# Designing a nanobody against toluene monooxygenase from a Rhodocyclaceae bacterium

Target sequence: MSAFPFISNFQGDFLLQLVVSDVNANMDEVAESAAYHSVGRRVAPQPGKIVRVRKAGEADFFPRQLKVADSGLKPMDCLEFIFANPE

Starting nanobody, numbered sequentially along the chain: EVQLVESGGGLVQTGGSLRLSCTASGSISSLIVIGWYRQVPGTQYELVAGIIFYDGKQYEDSVKGRFTISRDNAKNTLYLQMNSLKPEDTGMYYCAGGSLDSGEMSWGQGTQVTVSS

Predicted complex (target, then binder):
């Protein structure tokens, strides 16, 4: 009932992945779910970095604590996941 | 493994209509998500219309009221009826779908839609 399917376009990955998260997840949790399917597989880990989330085609990253339910995202949206410094 | 093949693209004038078709090699109902994406400048995919969890329909805001997604399980085909087309709708349209089993999205080869002013 609260499932949120999205397309993961993860930095460094050559595959687009279907990932299912929860509408109550925040963006860090969404990034962790996406990373599980890419990092350590087709994408090398980057120790010390976090993963930020934005809608594909938009420049600004979502706040890390913003919930999917509050983001305006729709199921099946394509999201970009980018390694970034923690700040 | 499901293969998806698009057809129905072409050149049409502003205000015109096109109907895109996407035929699946396997059962289209095995895909928990299936939909139409278009490639915009900068190599990103934008959802145009989708069907999630077999019944839920999603539309990009700019196409609401003009585009209708539907599927015919007996023909194993997904459709996109595009009415009142605008030059901004020009792009390569892809049929894409996914299941819980693999997590990988299946994509078609794309069909070009060109809307002339």
């Amino acid at each position: 009932m609260s499932a949120f399917p999205f397309i993961s376009n993860f930095q460094g990955d050559f595959l687009l992945q279907l990932v299912v998260s929860d509408v109550n997840a925040n963006m860090d949790e969404v990034a962790e779910s996406a990373a599980y399917h890419s990092v350590g597989r087709r994408v090398a880990p980057q120790p010390g970095k976090i993963v930020r989330v934005r809608k594909a085609g938009e420049a600004d990253f979502f706040p890390r604590q913003l919930k999917v339910a509050d983001s305006g995202l729709k199921p099946m949206d394509c999201l970009e996941f980018i390694f970034a410094n923690p700040e | 493994e499901v293969q998806l093949v698009e057809s129905g693209g072409g050149l049409v004038q502003t205000g015109g209509s096109l109907r895109l078709s996407c035929t699946a090699s396997g059962s289209i109902s095995s895909l928990i998500v299936i939909g139409w994406y278009r490639q915009v400048p900068g190599t990103q995919y934008e959802l145009v219309a989708g069907i999630i969890f077999y019944d839920g329909k999603q539309y990009e805001d700019s196409v609401k009221g003009r585009f209708t997604i539907s599927r015919d399980n007996a023909k194993n085909t997904l459709y996109l009826q595009m009415n009142s087309l605008k030059p901004e709708d020009t792009g390569m349209y892809y049929c894409a779908g996914g299941s819980l089993d693999s997590g990988e999205m299946s994509w078609g080869q794309g069909t070009q839609v060109t809307v002339s002013s």

Every structure and every effect on binding described here is a computer prediction, not a measurement.

## 1. G50I and Q58V

What happens when two CDR2 positions take branched, hydrophobic side chains?

Prediction: Computed binding goes down, and the starting design stays. In that design, the binder's Gly50 grazes the target's Met76, and Gln58 lies against the target's Pro75. The variant cannot be placed reliably on the target. Isoleucine may crowd Met76, or valine may suit position 58 poorly, but the two effects cannot be separated.

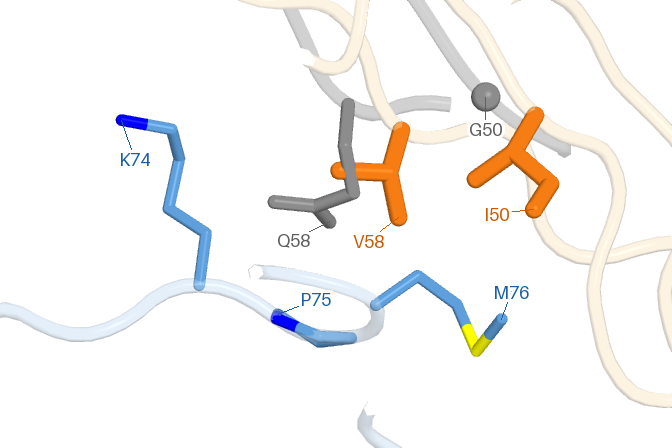
G50I and Q58V near the target's Lys74, Pro75 and Met76, with old side chains in gray, new ones in orange and target residues in blue. Each close-up shows one of several predicted models, with close polar atoms joined by dashes; the text counts only contacts that most of the models share.

## 2. I34V and I52W

How does the binder respond to a smaller side chain in CDR1 and a larger one in CDR2?

Prediction: Predicted binding is improved, and both changes are carried forward. Val34, like the isoleucine before it, only brushes the target's Met76. Trp52 keeps the contacts of Ile52 with the target's Pro75 and Met76 and also reaches Pro5, which the binder's Val33 releases. A broad indole ring plausibly suits these nonpolar residues.

Elsewhere, the binder's Phe53 picks up the target's Val20, and its Gln44 leaves Gly57 and forms a hydrogen bond to Glu80. Neither change can claim the gain from this variant alone.

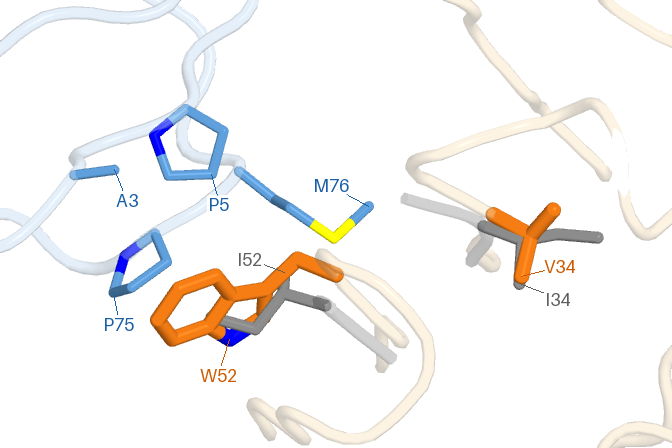
I52W and I34V with the target's Ala3, Pro5, Pro75 and Met76.

## 3. Q58E

What does a negative charge do at position 58 of CDR2?

Prediction: Computed binding goes up, so Glu58 joins the best design so far. Glutamine and glutamate both rest against the target's Lys74 and Pro75, so the contacts alone do not explain the gain. Glutamate has nearly the same shape and may add attraction to the positive Lys74, although no salt bridge between them appears.

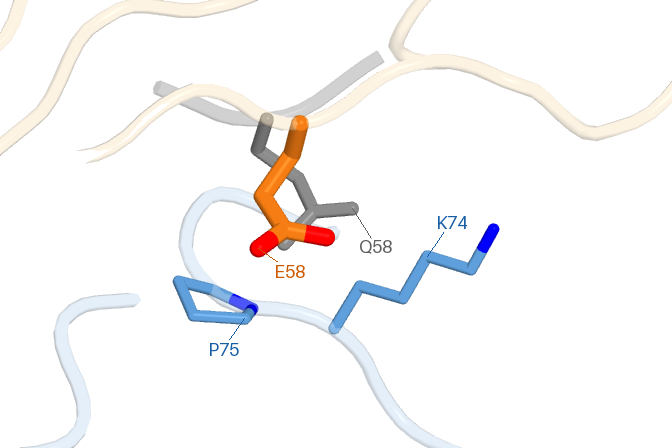
Q58E beside the target's Lys74 and Pro75.

## 4. G35F and W52L

What if CDR1 gains an aromatic ring while CDR2 gives one up?

Prediction: Predicted binding is greatly reduced, and both changes are dropped. The binder's Gly35 sits at the edge of the target's Met76, while Trp52 spans Pro5, Pro75 and Met76. No dependable binding arrangement emerges for the variant. Phenylalanine may not fit where glycine was, leucine may cover too little surface, or both.

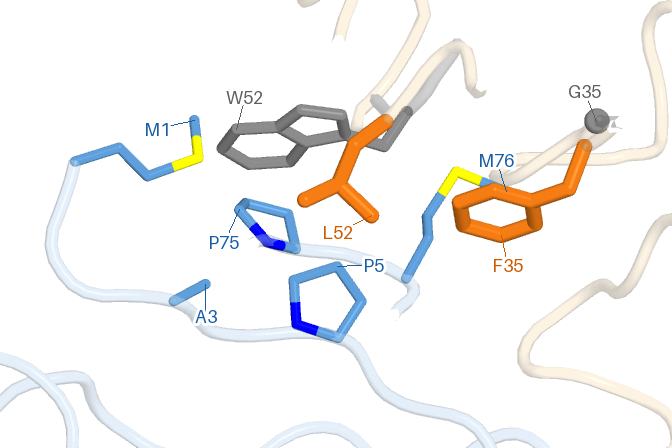
W52L and G35F laid onto the earlier design's pose, with the target's Met1, Ala3, Pro5, Pro75 and Met76.

## 5. V33I and S99T

Does adding one carbon each in CDR1 and CDR3 matter?

Prediction: Predicted binding is essentially unchanged, and the best design so far stands. Ile33 meets the target's Leu18 and Met76 as valine does, and Thr99, like serine, only skims Leu18. The binder's Glu58 loses contact with the target's Lys74 at no evident net cost. These conservative changes seem to fit without adding anything useful.

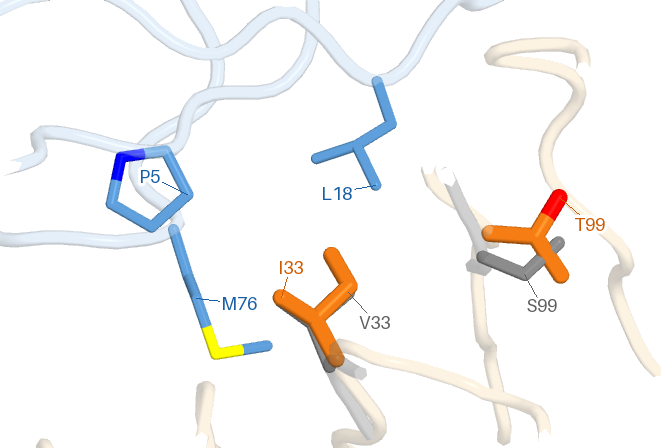
V33I and S99T with the target's Pro5, Leu18 and Met76.

## 6. G98Q

What follows when glutamine replaces a glycine early in CDR3?

Prediction: Computed binding goes down sharply, so Gly98 stays. The glycine makes only marginal contact with the target's Leu18, yet with glutamine the binder has no well-defined placement. In this design, the loop may depend on glycine's small size or backbone freedom to lie along the target.

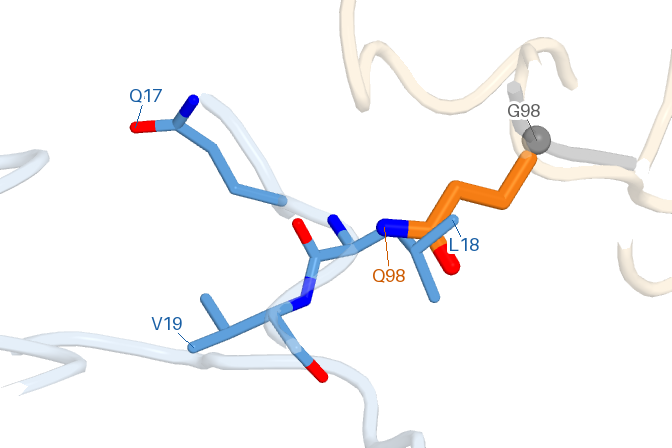
G98Q laid onto the earlier design's pose, near the target's Gln17, Leu18 and Val19.

## 7. S102D and E104P

How does CDR3 take a relocated negative charge and a proline?

Prediction: There is no real shift in predicted binding, and neither change is kept. Ser102 hardly reaches the target's Gln17, whereas Asp102 forms a hydrogen bond to it that involves the backbone. Pro104 leans on the target's Leu15 as glutamate does, and the binder's Gln44 regains Gly57. An added hydrogen bond need not help, perhaps because it replaces bonds to water.

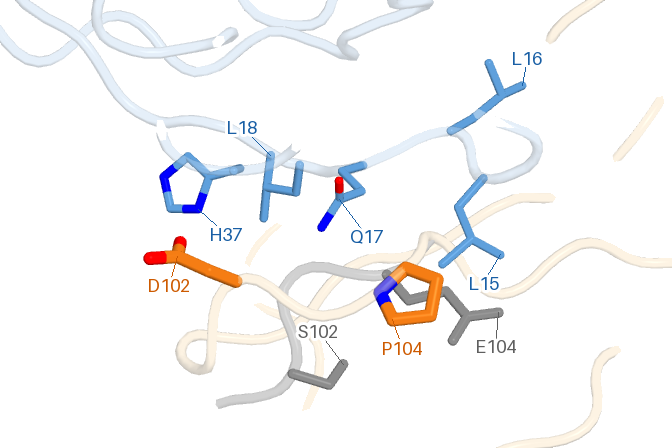
E104P and S102D with the target's Leu15, Leu16, Gln17, Leu18 and His37.

## 8. G50S

What does a small polar side chain do at position 50 of CDR2?

Prediction: Predicted binding is strongly reduced, and the glycine is retained. Ser50 presses against the target's Met76, which Gly50 only grazes, but the binder's Tyr37 and Trp52 both lose their packing with that methionine. New contacts from the binder's Gln44 to Gly57 and from its Gly103 to Gln17 do not compensate.

Glycine probably leaves the room Met76 needs to settle among the aromatic rings. That would also fit the result with Ile50 in variant 1.

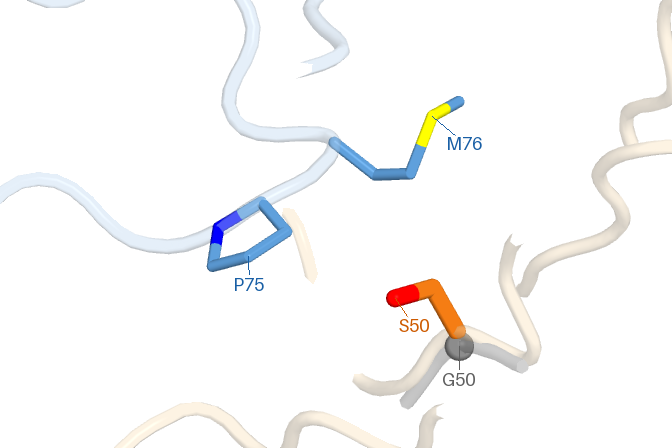
G50S beside the target's Pro75 and Met76.

## 9. G56K and G103Q

What happens when glycines in CDR2 and CDR3 become long polar residues?

Prediction: Computed binding goes up, and this variant becomes the best design so far. Position 56 has no persistent target contact as either glycine or lysine. Gln103 preserves the backbone-to-backbone hydrogen bond with the target's Leu18 and adds a hydrogen bond to His37, in a target helix. That new bond is the likelier source of the gain, though an indirect effect of Lys56 remains possible.

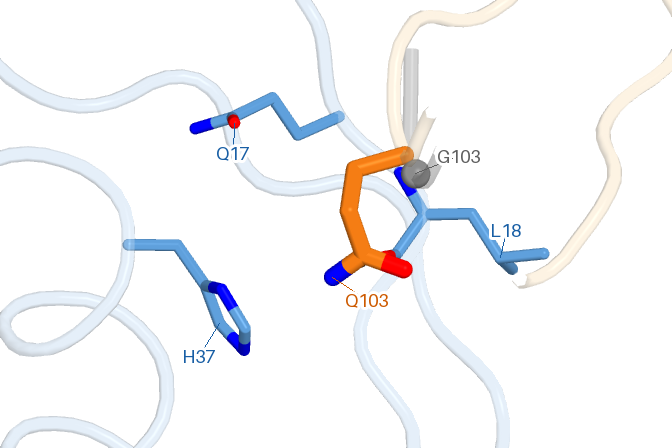
G103Q with the target's Gln17, Leu18 and His37.

## 10. V34G and E58D

What is the effect of shortening one side chain in CDR1 and another in CDR2?

Prediction: A large drop in computed binding rules out this pair. Before the changes, the binder's Val34 brushes the target's Met76, and Glu58 lies along Lys74 and Pro75. Afterwards, the binder's position is uncertain. Aspartate keeps the charge but has less reach, while glycine at 34 may remove support within the nanobody's fold. Either could be responsible.

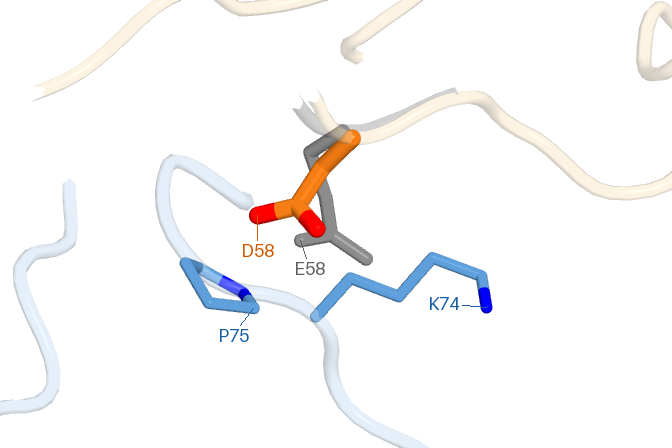
E58D laid onto the earlier design's pose, beside the target's Lys74 and Pro75.

## 11. G98Q and L100E

How does glutamine at 98 fare alongside an acidic residue in CDR3?

Prediction: Predicted binding is reduced, and neither change is adopted. Gln98 makes fuller contact with the target's Leu18 than glycine does, and the binder's Phe53 gains Pro5. Glu100, however, loses the light contacts Leu100 has with the target's Leu18 and Val20, a nonpolar patch unlikely to welcome a charge.

Unlike variant 6, this one has a defined placement, so glutamine at 98 can be accommodated in some settings. Its share of the loss is unclear.

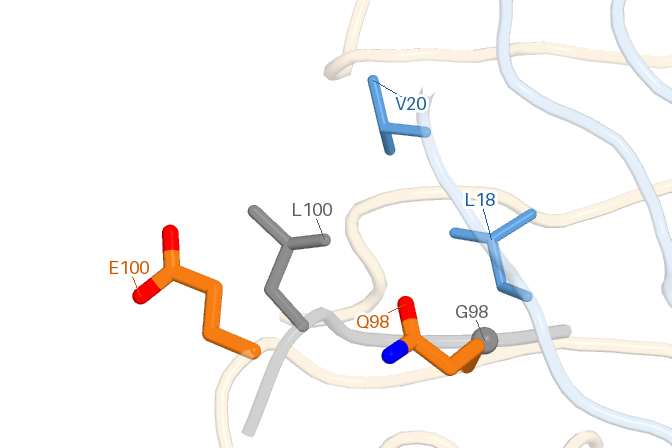
G98Q and L100E with the target's Leu18 and Val20.

## 12. G35D and G98R

What if glycines in CDR1 and CDR3 take opposite charges?

Prediction: Computed binding goes down steeply, and both glycines remain. The binder's Gly35 borders the target's Met76 and Gly98 borders Leu18, whereas the variant yields no trustworthy complex. Burying charges beside these hydrophobic residues is probably costly. Added bulk may matter too, since uncharged replacements at both positions have also appeared in variants with lower predicted binding.

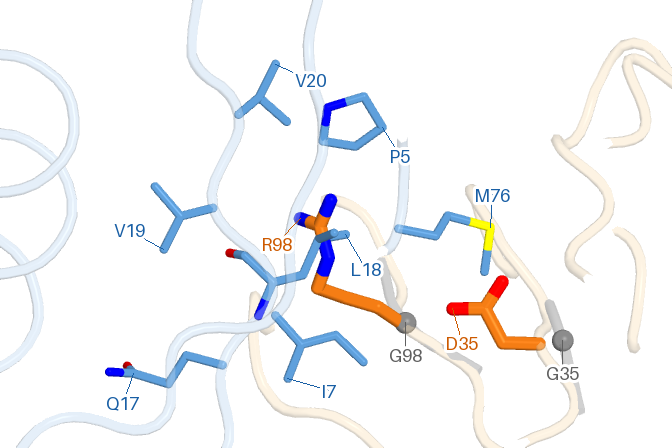
G98R and G35D laid onto the earlier design's pose, with target residues including Pro5, Ile7, Leu18 and Met76.

## 13. E58K and L100F

How does a charge reversal in CDR2 combine with an aromatic ring in CDR3?

Prediction: Predicted binding is heavily reduced, so the pair is discarded. The binder's Glu58 adjoins the target's Lys74 and Pro75, and Leu100 lightly meets Leu18 and Val20. The variant's own contacts cannot be read with confidence. Repulsion between Lys58 and the target's Lys74 would fit the benefit of glutamate in variant 3, but Phe100 may also contribute.

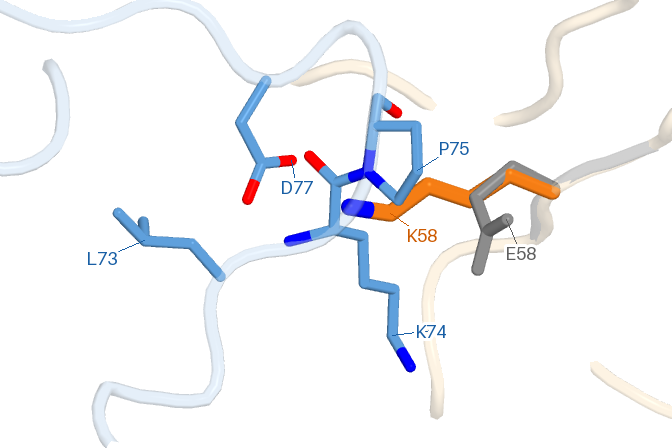
E58K laid onto the earlier design's pose, near the target's Leu73, Lys74, Pro75 and Asp77.

## 14. Y59S

What does trading tyrosine for serine do at the end of CDR2?

Prediction: Computed binding holds about steady, and Tyr59 stays in place. Both residues make only glancing contact with the target's Lys74. The ring therefore seems to contribute little to the interface, even though it is next in sequence to the binder's Glu58.

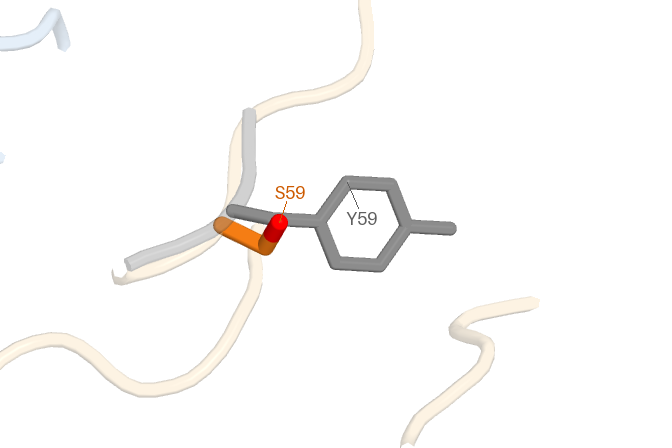
Y59S, with no target residue close enough to be drawn.

## 15. V33L

How does leucine compare with valine at position 33 of CDR1?

Prediction: Computed binding goes down by a wide margin, and valine is kept. Val33 bridges the target's Leu18 and Met76, but Leu33 holds only Met76. Isoleucine, the same size as leucine, keeps both contacts in variant 5. Shape thus seems to matter more than size: valine and isoleucine branch at the first side-chain carbon, while leucine branches farther out.

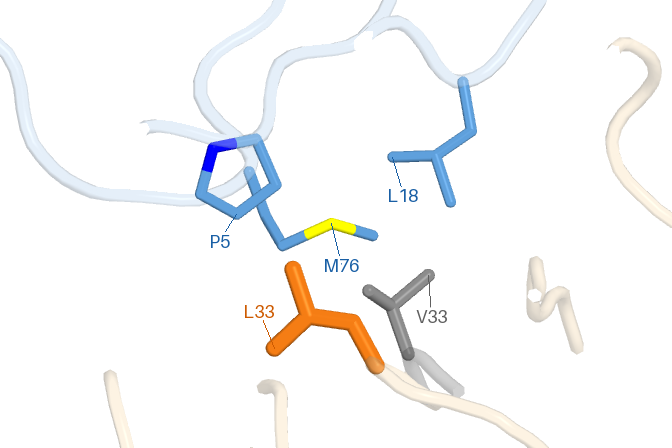
V33L with the target's Pro5, Leu18 and Met76.

## 16. G98K and M105H

What happens with lysine and histidine at the two ends of CDR3?

Prediction: Predicted binding is severely reduced, and the best design so far is left as it is. The binder's Met105 nestles against the target's Ile7, Leu16, Gln17 and Leu18 and shares a backbone hydrogen bond with Leu16. Gly98 just reaches Leu18. The variant finds no convincing fit.

A rigid, polar histidine may be a poor substitute for flexible methionine here. However, every variant that alters Gly98 loses predicted binding, so His105 cannot be singled out.

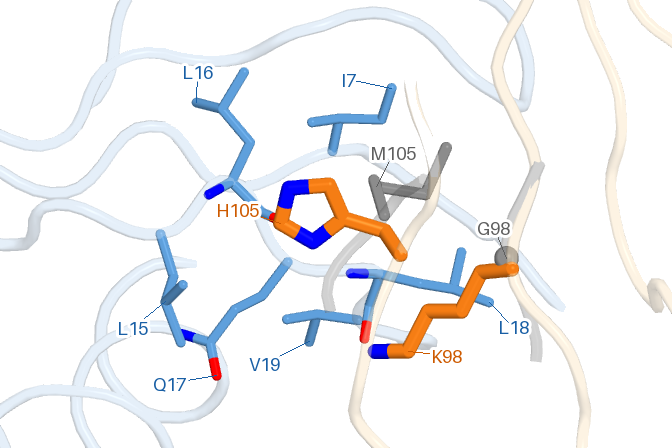
M105H and G98K laid onto the earlier design's pose, with the target's Ile7 and Leu15 through Val19.

## 17. Y54W and Q103L

What comes of a larger ring in CDR2 and a nonpolar side chain in CDR3?

Prediction: Computed binding goes down, and both changes are set aside. Neither Tyr54 nor Trp54 engages the target consistently. Leu103 retains the backbone hydrogen bond with the target's Leu18 and touches His37, but cannot hydrogen-bond to it as Gln103 does. Together with variant 9, this suggests that His37 prefers a polar partner, though neither variant isolates position 103.

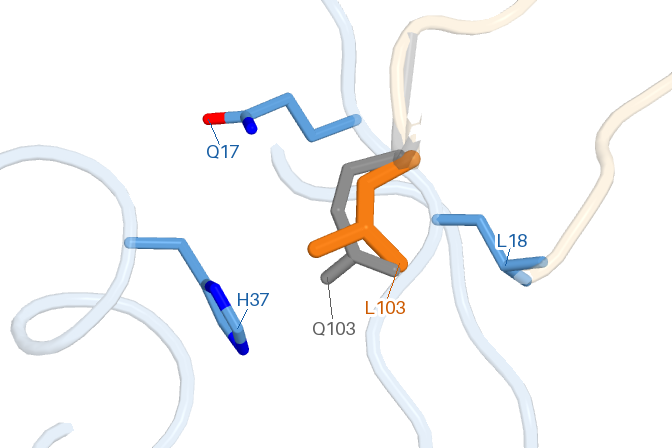
Q103L with the target's Gln17, Leu18 and His37.

## 18. W52I

What happens when position 52 of CDR2 returns to its starting residue?

Prediction: Predicted binding is much reduced, so tryptophan stays. Trp52 now covers the target's Ala3, Pro5, Pro75 and Met76, while Ile52 reaches only the last two. The binder's Val33 and Phe53 pick up Pro5 without making good the loss. This single change shows that the prediction depends on Trp52, probably because its ring spans two separate stretches of the target chain.

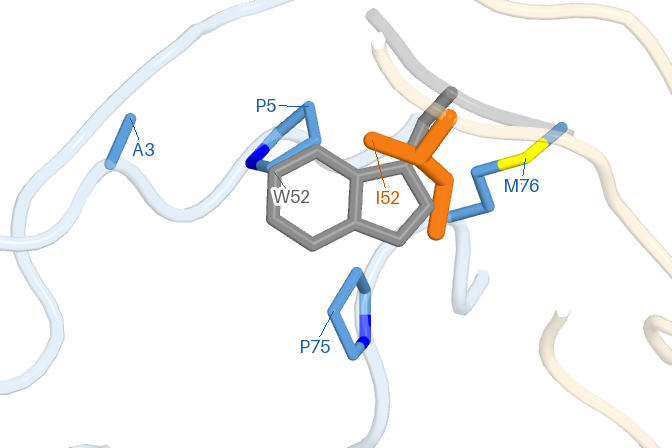
W52I with the target's Ala3, Pro5, Pro75 and Met76.

## The best design

Variant 9 is the best overall, carrying I34V, I52W, G56K, Q58E and G103Q. Its predicted binding is greatly improved over the starting design, and its interface is modelled with confidence.

Final sequence: EVQLVESGGGLVQTGGSLRLSCTASGSISSLIVVGWYRQVPGTQYELVAGIWFYDKKEYEDSVKGRFTISRDNAKNTLYLQMNSLKPEDTGMYYCAGGSLDSQEMSWGQGTQVTVSS

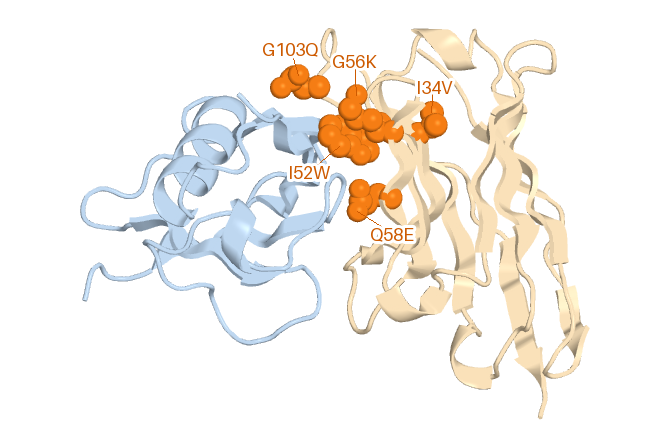
The whole final complex, with the target in pale blue, the binder in pale orange and side chains that differ from the start as orange spheres.

## What this target wants from a binder

The predictions favor a close hydrophobic fit around the target's Met76, supplied by the binder's Val33, Tyr37, Leu47 and Trp52, with Tyr37 also hydrogen-bonding to the Met76 backbone. Position 52 does best with a broad aromatic ring, and position 33 with valine or isoleucine to reach the target's Leu18.

In CDR3, the favored design pairs the backbones of Gln103 and Met105 with the target's Leu18 and Leu16. Met105, helped by the binder's Tyr45 and Trp107, covers the nonpolar surface around the target's Ile7 and Leu16. Polar partners complete the modelled interface: binder Glu58 and Asp61 by the target's Lys74, binder Gln103 at His37, and binder Gln44 at Asn9 and Glu80.

The predictions argue most directly against leucine at 33, isoleucine at 52 and replacing Gly50 or Gly98. On evidence from paired changes only, they also discourage replacing Gly35 or Met105, putting lysine or aspartate at 58, and making position 103 nonpolar. Above all, they favor leaving room at the glycines that border the target's Met76 and Leu18, even where a side chain would add a contact.